The target is an Ltp family lipoprotein from Nocardioides, possibly a single domain of it.

Target sequence: MTASQENAIKSAESYLDMSGFSRQGLIDQLSSQYGDDYPRADAIFAVNHLDVDWNAEAVESAESYLDMSGFSRQGLIDQLSSQYGDQYTVAQATYAANKVGL

Starting nanobody, numbered sequentially along the chain: QVQLVESGGGLVQAGGSLRLSCAASGLLIFKFPIGWFRQAPGKEREFVAAINRPSYVDYADSVKGRFTISRDNSKNTQYLQMNSLKPEDTAVYYCAASFLDVPTDSDSYDYWGQGTQVTVSS

Folding the sequences together gives this model.
Amino acid sequence: MTASQENAIKSAESYLDMSGFSRQGLIDQLSSQYGDDYPRADAIFAVNHLDVDWNAEAVESAESYLDMSGFSRQGLIDQLSSQYGDQYTVAQATYAANKVGL
Amino acid sequence: QVQLVESGGGLVQAGGSLRLSCAASGLLIFKFPIGWFRQAPGKEREFVAAINRPSYVDYADSVKGRFTISRDNSKNTQYLQMNSLKPEDTAVYYCAASFLDVPTDSDSYDYWGQGTQVTVSS
């Protein structure tokens, strides 16, 4: 592994420890100039290397939203799956809504 | 509990610069759209700039090229660098957090700071 790939993995691990992330959301956070500014290929490498359970991440994100505010089932699914929100797949967002009892 | 605390306001002469800070607790600033709004006396609150969670930035036309938004995720703090300040930039500046994507409407923001006064003398 390159030094950039190793550092991207460490950064990805740190983000996942702090909050739920979708696959695409984590790649974006690592590769954006307003995030960590890793080359996009290294962000993708890091995320693939970690073999994340994205359904579990979606549940964590759902729990965080419900700790902050009330949501209808569809409102939570929309928040989790929007391209301008968390960017989970609809299947992952639906799984999370079911798991948190909505 | 979500709290947003602005600082860095003050009095500056036209052409000068200020950097505002928005320190957050109870949420991670990289997970939510965080925006800056301002309100001058007798005017409605208006959008200034925001960073959305997929890390894209929007600016009001009146501040493009003069203001720069940035953040330091390790300090959970967002910054608004204001250069080439004009008397019409005089306002109370607020930071705010939203669940909604790309909100420029103040009604779409769920959490607000107390505001910091910026006064630009001619």

All structures and binding outcomes here come from computation, not experiment.

## Candidate 1

Problem: Binder S55 (CDR2) grazes target S32, and F99 (CDR3) packs against target M68, S69 and F71. What do S55L and F99I do?

Solution: The pair is predicted to be beneficial and is kept. L55 packs against target Q29 and S32, while I99 loses S69 but retains the other contacts, including a backbone hydrogen bond to target Q79. Leucine's larger surface may help, though neither substitution is isolated.

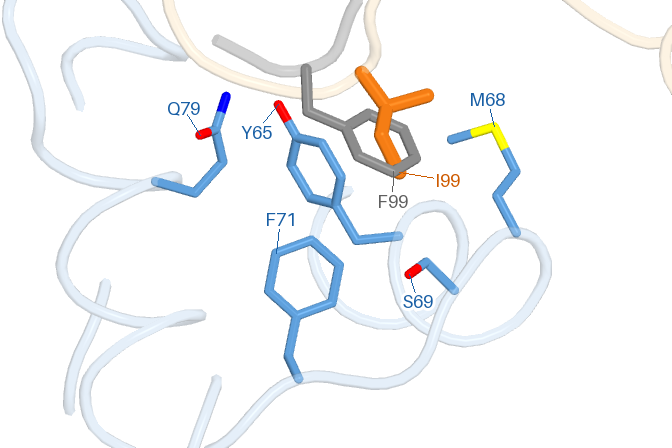
F99I by target M68, S69 and F71, with the old side chain gray, the new orange and target residues blue. Here and below, any dashes link polar atoms that lie close in one sampled model; the text goes by what most predictions agree on, which may be fewer bonds.

## Candidate 2

Problem: In CDR1, F30 contacts target Y15, M18, F21 and Q29, and F32 contacts target M68. R53 (CDR2) hydrogen-bonds to target Y65 and forms a salt bridge with target D86. How do F30M, F32I and R53H fare?

Solution: The calculation strongly disfavors them and finds no reliable binding geometry. Losing two phenyl rings, the positive charge, or both could be responsible.

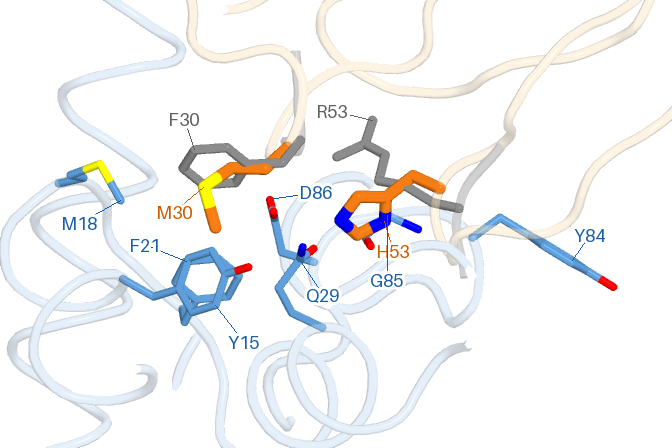
R53H and F30M overlaid on the earlier pose, near target F21 and D86.

## Candidate 3

Problem: F30H and F32D replace the same phenylalanines, which cover target Y15, M18, F21 and M68. What follows?

Solution: Affinity is expected to fall, and the placement becomes uncertain. Polar side chains probably suit these hydrophobic surfaces poorly.

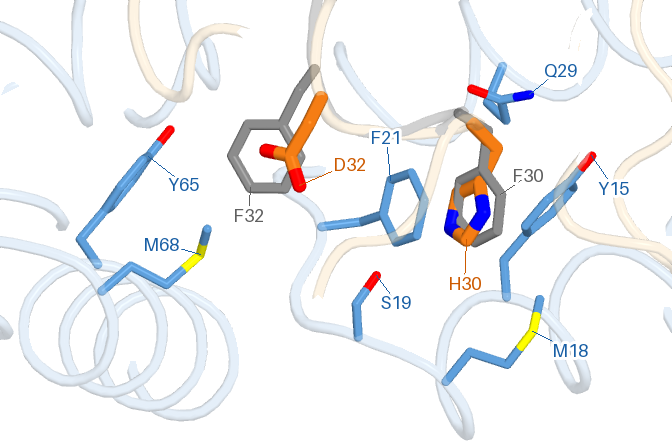
F30H and F32D near target Y15, M18, F21 and M68.

## Candidate 4

Problem: P54 (CDR2) brushes target D28, Q83, Y84 and Q87; L55 contacts target Q29 and S32; Y111 (CDR3) hydrogen-bonds to the target M68 backbone. What about P54R, L55D and Y111F?

Solution: This candidate is less likely to bind, by the model. R54 packs against target Y84, and D55 hydrogen-bonds to target S32 and touches Y34. Those gains may not repay F111's missing hydrogen bond and binder L100's lost contact with target F71.

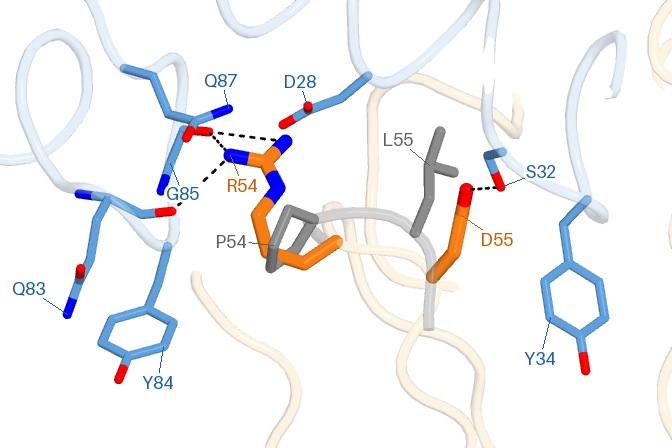
P54R and L55D near target S32, Y34 and Y84.

## Candidate 5

Problem: R53 pairs with target D86, while D101 (CDR3) skims target Y84. How do R53S and D101E compare?

Solution: They are predicted to be deleterious, with no dependable pose. Serine cannot form the salt bridge, a plausible cause, although E101 may contribute.

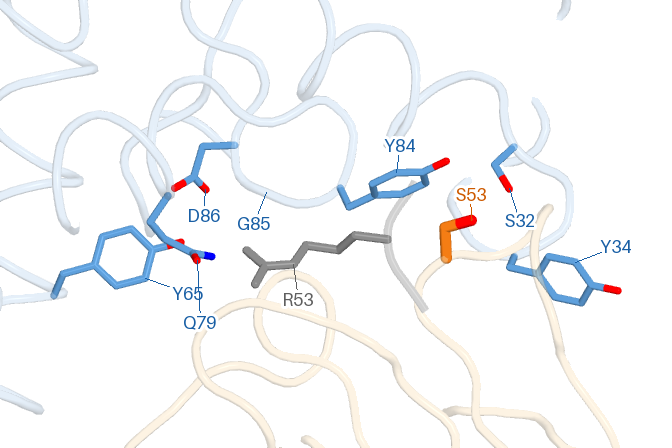
R53S overlaid on the earlier pose, near target Y65 and D86.

## Candidate 6

Problem: L28 (CDR1) rests on target M18. What does L28D alone do?

Solution: It is expected to reduce affinity. D28 only brushes target M18 and S19, though binder F30 gains contact with S19 and D101 hydrogen-bonds to the target G85 backbone. A charge beside methionine may be costly.

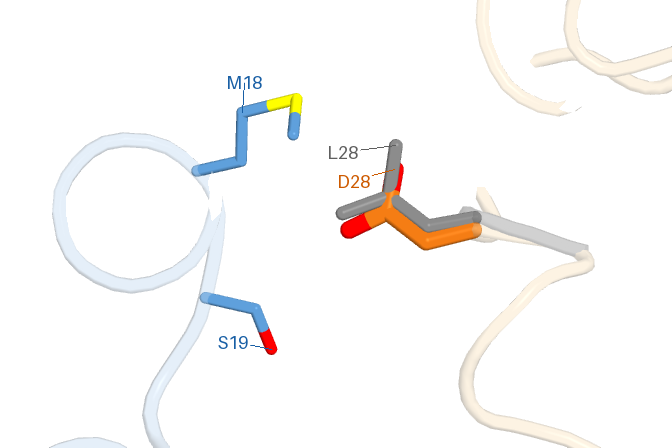
L28D beside target M18 and S19.

## Candidate 7

Problem: V57 (CDR2) contacts target Y34, I99 contacts target M68 and F71, and D101 grazes target Y84. What is the effect of V57G, I99L and D101G?

Solution: The calculation disfavors the set and cannot place the binder with confidence. Two glycines remove side chains and may loosen the loops.

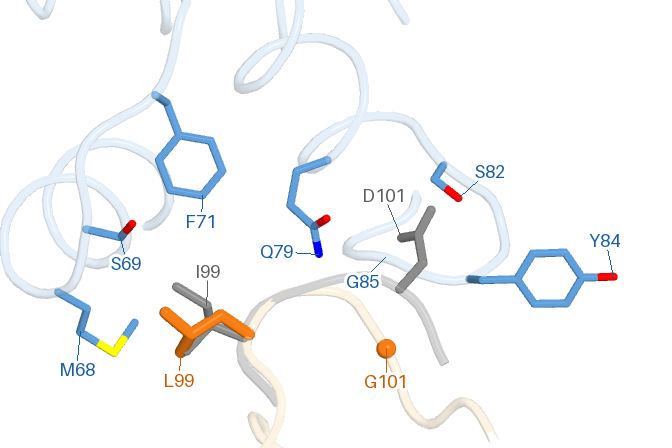
I99L and D101G overlaid on the earlier pose, near target M68, F71 and Y84.

## Candidate 8

Problem: R53 reaches target Y65 and D86, and V57 lies against target Y34. What happens with R53V and V57P?

Solution: The prediction is that they are damaging. The binder docks differently, with V53 against target Y65, F71 and Q79 and P57 lacking a stable partner. The lost salt bridge and Y34 contact may have anchored the earlier orientation.

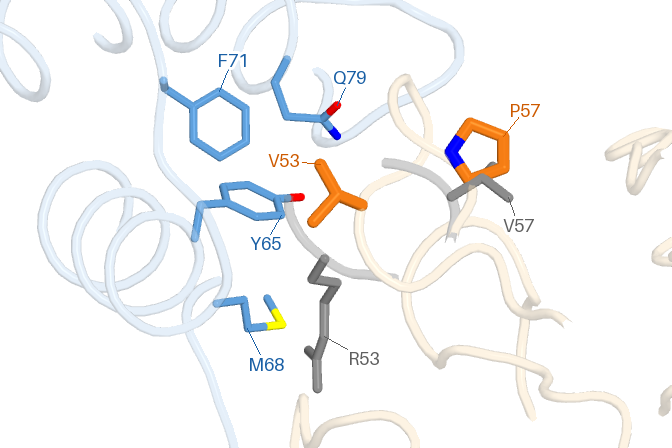
R53V and V57P near target Y65, F71 and Q79, with the old binder overlaid on the new pose.

## Candidate 9

Problem: L100 (CDR3) touches target F71, and Y111 hydrogen-bonds to the target M68 backbone. How do L100F and Y111W fare?

Solution: Binding becomes less likely, by the model, and no clear pose emerges. The bulkier rings may fit poorly, and tryptophan lacks tyrosine's hydroxyl.

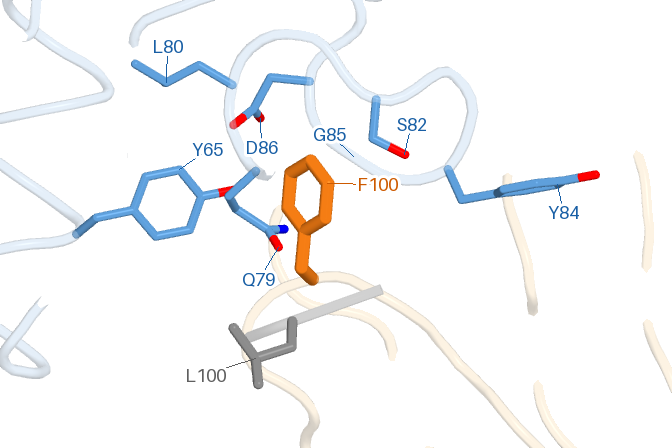
L100F overlaid on the earlier pose, near target Y65, Q79 and Y84.

## Candidate 10

Problem: P54 lightly touches target D28, Q83, Y84 and Q87. What does P54S do?

Solution: It is expected to enhance affinity and is carried forward. S54 packs against target Y84 and hydrogen-bonds to its backbone, probably helping because serine offers donors that proline lacks. Binder I51 and Y111 gain packing on target Y34 and M68, respectively, while binder R71 loses a hydrogen bond to Y34 and I99 leaves target F71.

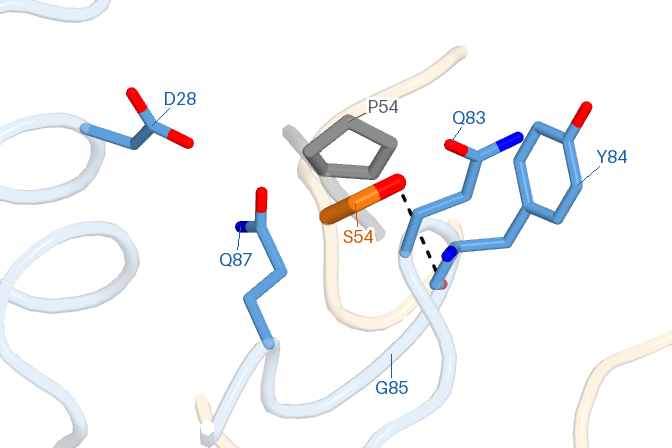
P54S beside target Q83, Y84 and Q87.

## Candidate 11

Problem: N52 (CDR2) grazes target Y84, and R53 engages target Y65, G85 and D86. What about N52M and R53K?

Solution: Strongly favored by the calculation, this becomes the best design so far. M52 packs against target Y84, as does binder Y56. K53 gives up Y65 but keeps the D86 salt bridge, while binder K31 loses its bonds to target G20 and D86. Better burial of Y84 with the charge preserved may explain the pair's gain.

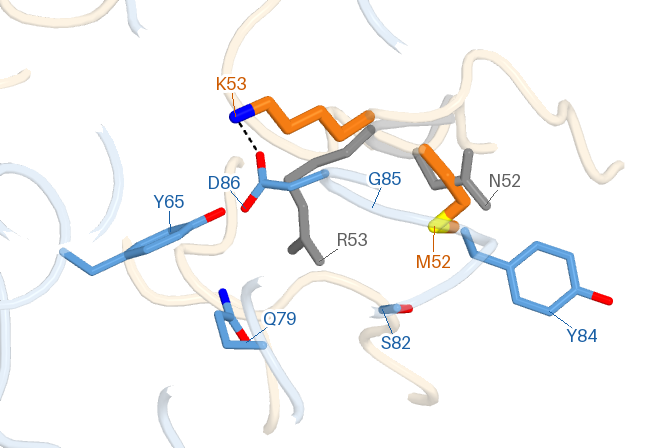
R53K and N52M near target Y84, G85 and D86.

## Candidate 12

Problem: K31 (CDR1) now packs only against target S19. What follows from K31N?

Solution: It is predicted to be highly damaging, leaving no trustworthy pose. The S19 contact hardly explains this; lysine's positive charge may matter against this acidic target.

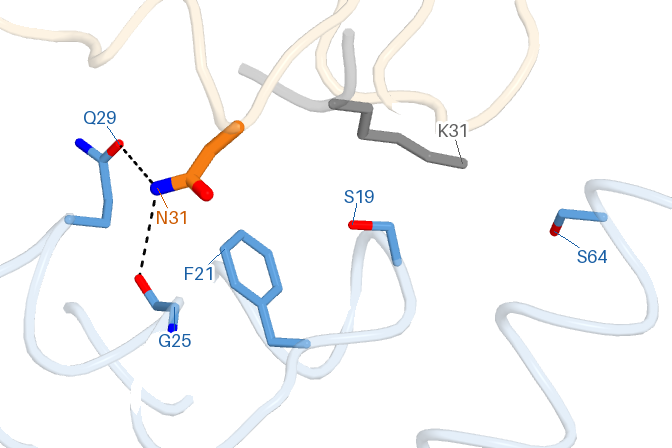
K31N near target S19, F21 and Q29.

## Candidate 13

Problem: K31 touches target S19, whereas T104 and S106 (CDR3) have no lasting target contact. How do K31N, T104S and S106E fare together?

Solution: Affinity is expected to drop sharply from the best design so far, and the pose is unresolved. K31N alone does likewise, so the other substitutions offer no evident rescue.

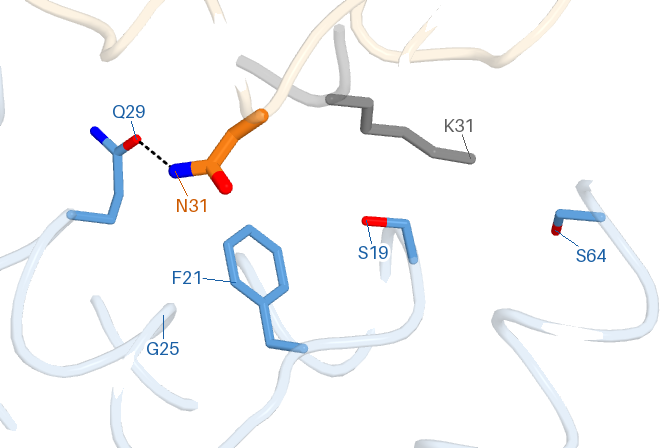
K31N beside target S19 and F21.

## Candidate 14

Problem: F30 covers target Y15, M18, F21 and Q29; S54 hydrogen-bonds to target Y84; D101 skims target Q79, S82, Y84 and G85. What do F30S, S54G and D101N do?

Solution: The calculation heavily disfavors them. The binder reorients: S30 brushes target Y84 and G85, the G54 backbone bonds to target Y65, and N101 grazes target S64 and M68. Removing the ring and hydroxyl plausibly releases two anchors.

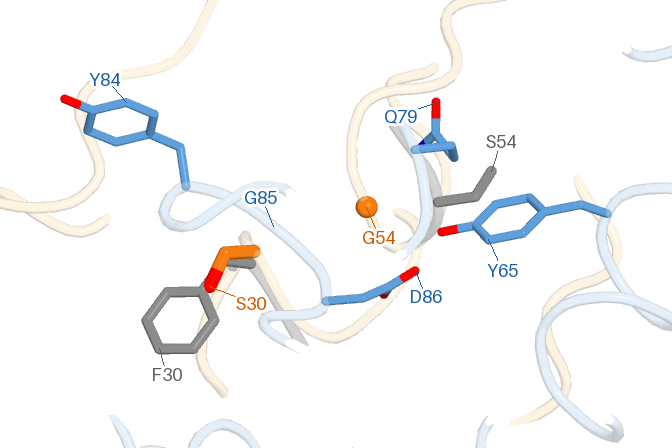
S54G and F30S near target Y65, Y84 and G85, with the old binder overlaid on the new pose.

## Candidate 15

Problem: F30 sits against target Y15, M18, F21 and Q29, while L100 just reaches target Q79. What about F30Y and L100E?

Solution: This candidate is far less likely to bind, by the model, and its placement is unreliable. A hydroxyl may not fit the hydrophobic patch, or glutamate may be repelled by the acidic target.

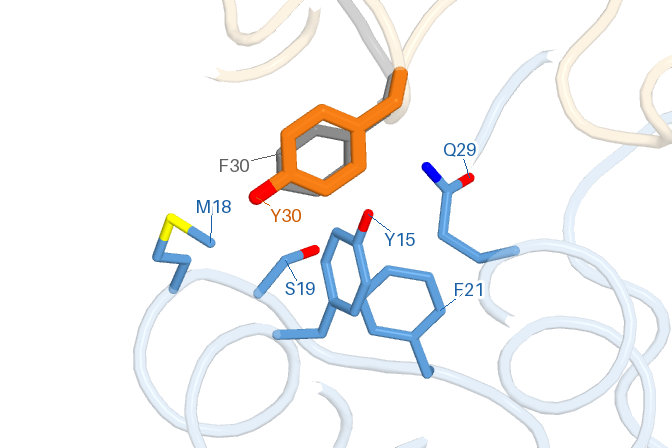
F30Y overlaid on the earlier pose, near target Y15, M18 and F21.

## Candidate 16

Problem: In CDR2, I51 contacts target Y34 and M52 contacts target Y84. How do I51L and M52E compare?

Solution: They are predicted to be severely deleterious, with no convincing pose. Glutamate likely sits badly against the Y84 ring, though leucine's different branching could also matter.

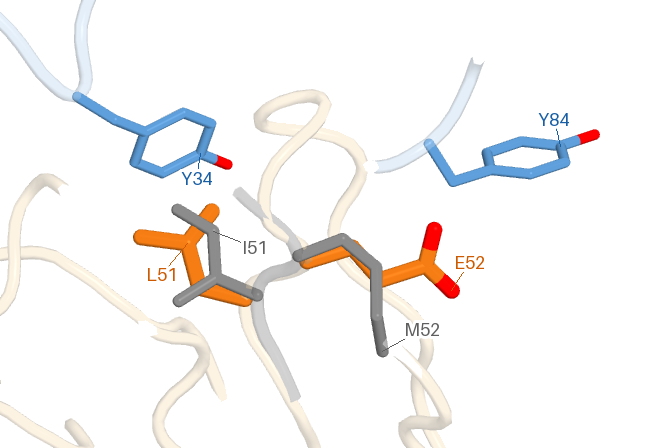
I51L and M52E overlaid on the earlier pose, near target Y34 and Y84.

## Candidate 17

Problem: L55 now contacts target D28 and Y34, D101 skims target Q79, S82, Y84 and G85, and V102 (CDR3) has no regular partner. What results from L55I, D101E and V102F?

Solution: They are expected to reduce affinity greatly. The binder shifts, and none of the new residues holds a contact. Binder K53 and S54 lose packing on target D86 and Y84, suggesting that CDR2 is unseated.

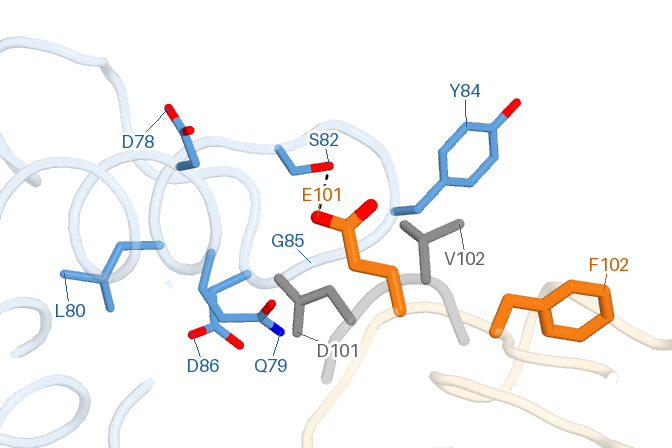
D101E and V102F near target Q79, S82 and Y84.

## Candidate 18

Problem: L28 contacts target M18, Y56 (CDR2) contacts target Y84, and D101 grazes target Q79, S82, Y84 and G85. What do L28T, Y56F and D101N do?

Solution: The set is predicted to be advantageous and is kept. N101 hydrogen-bonds to the target Q79 backbone and packs against Y84 and G85. F56 stays on Y84, T28 has no persistent contact, and binder K31 bonds to the target M18 backbone. A neutral amide may suit this loop, but D101N also appears in disfavored candidate 14 and is never tested alone.

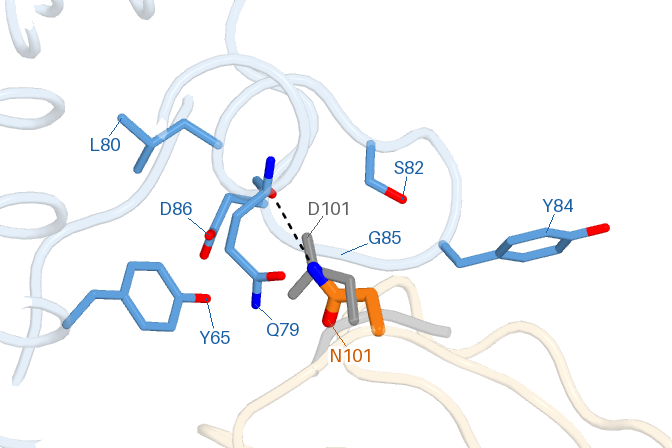
D101N near target Q79, Y84 and G85.

## What the predictions favor

Candidate 18 is the best overall, strongly favored over the start by the calculation. It carries L28T, N52M, R53K, P54S, S55L, Y56F, F99I and D101N.

Final sequence: QVQLVESGGGLVQAGGSLRLSCAASGLTIFKFPIGWFRQAPGKEREFVAAIMKSLFVDYADSVKGRFTISRDNSKNTQYLQMNSLKPEDTAVYYCAASILNVPTDSDSYDYWGQGTQVTVSS

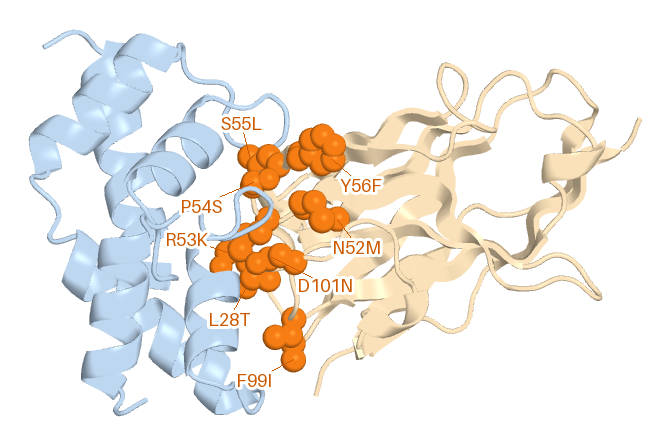
The final complex, with the target pale blue, the binder pale orange and substituted side chains as orange spheres.

The predictions favor surrounding the target's Y84 loop with hydrophobic M52 and F56, a small hydrogen-bonding S54 and a neutral N101, while positively charged K53 pairs with target D86. Aliphatic binder residues I51, L55 and V57 cover target Y34. Binder F30 supplies a ring for the target's Y15, M18 and F21 patch, and F32, I99 and L100 provide hydrophobic cover for target Y65, M68 and F71.

Single substitutions support serine over proline at binder position 54, lysine over asparagine at 31, and avoiding aspartate at 28, where packing itself seems dispensable. With less certainty, since the substitutions come in groups, the predictions argue against replacing F30 or F32, removing the positive charge at 53, or adding acidic side chains at 32, 52, 55 or 100.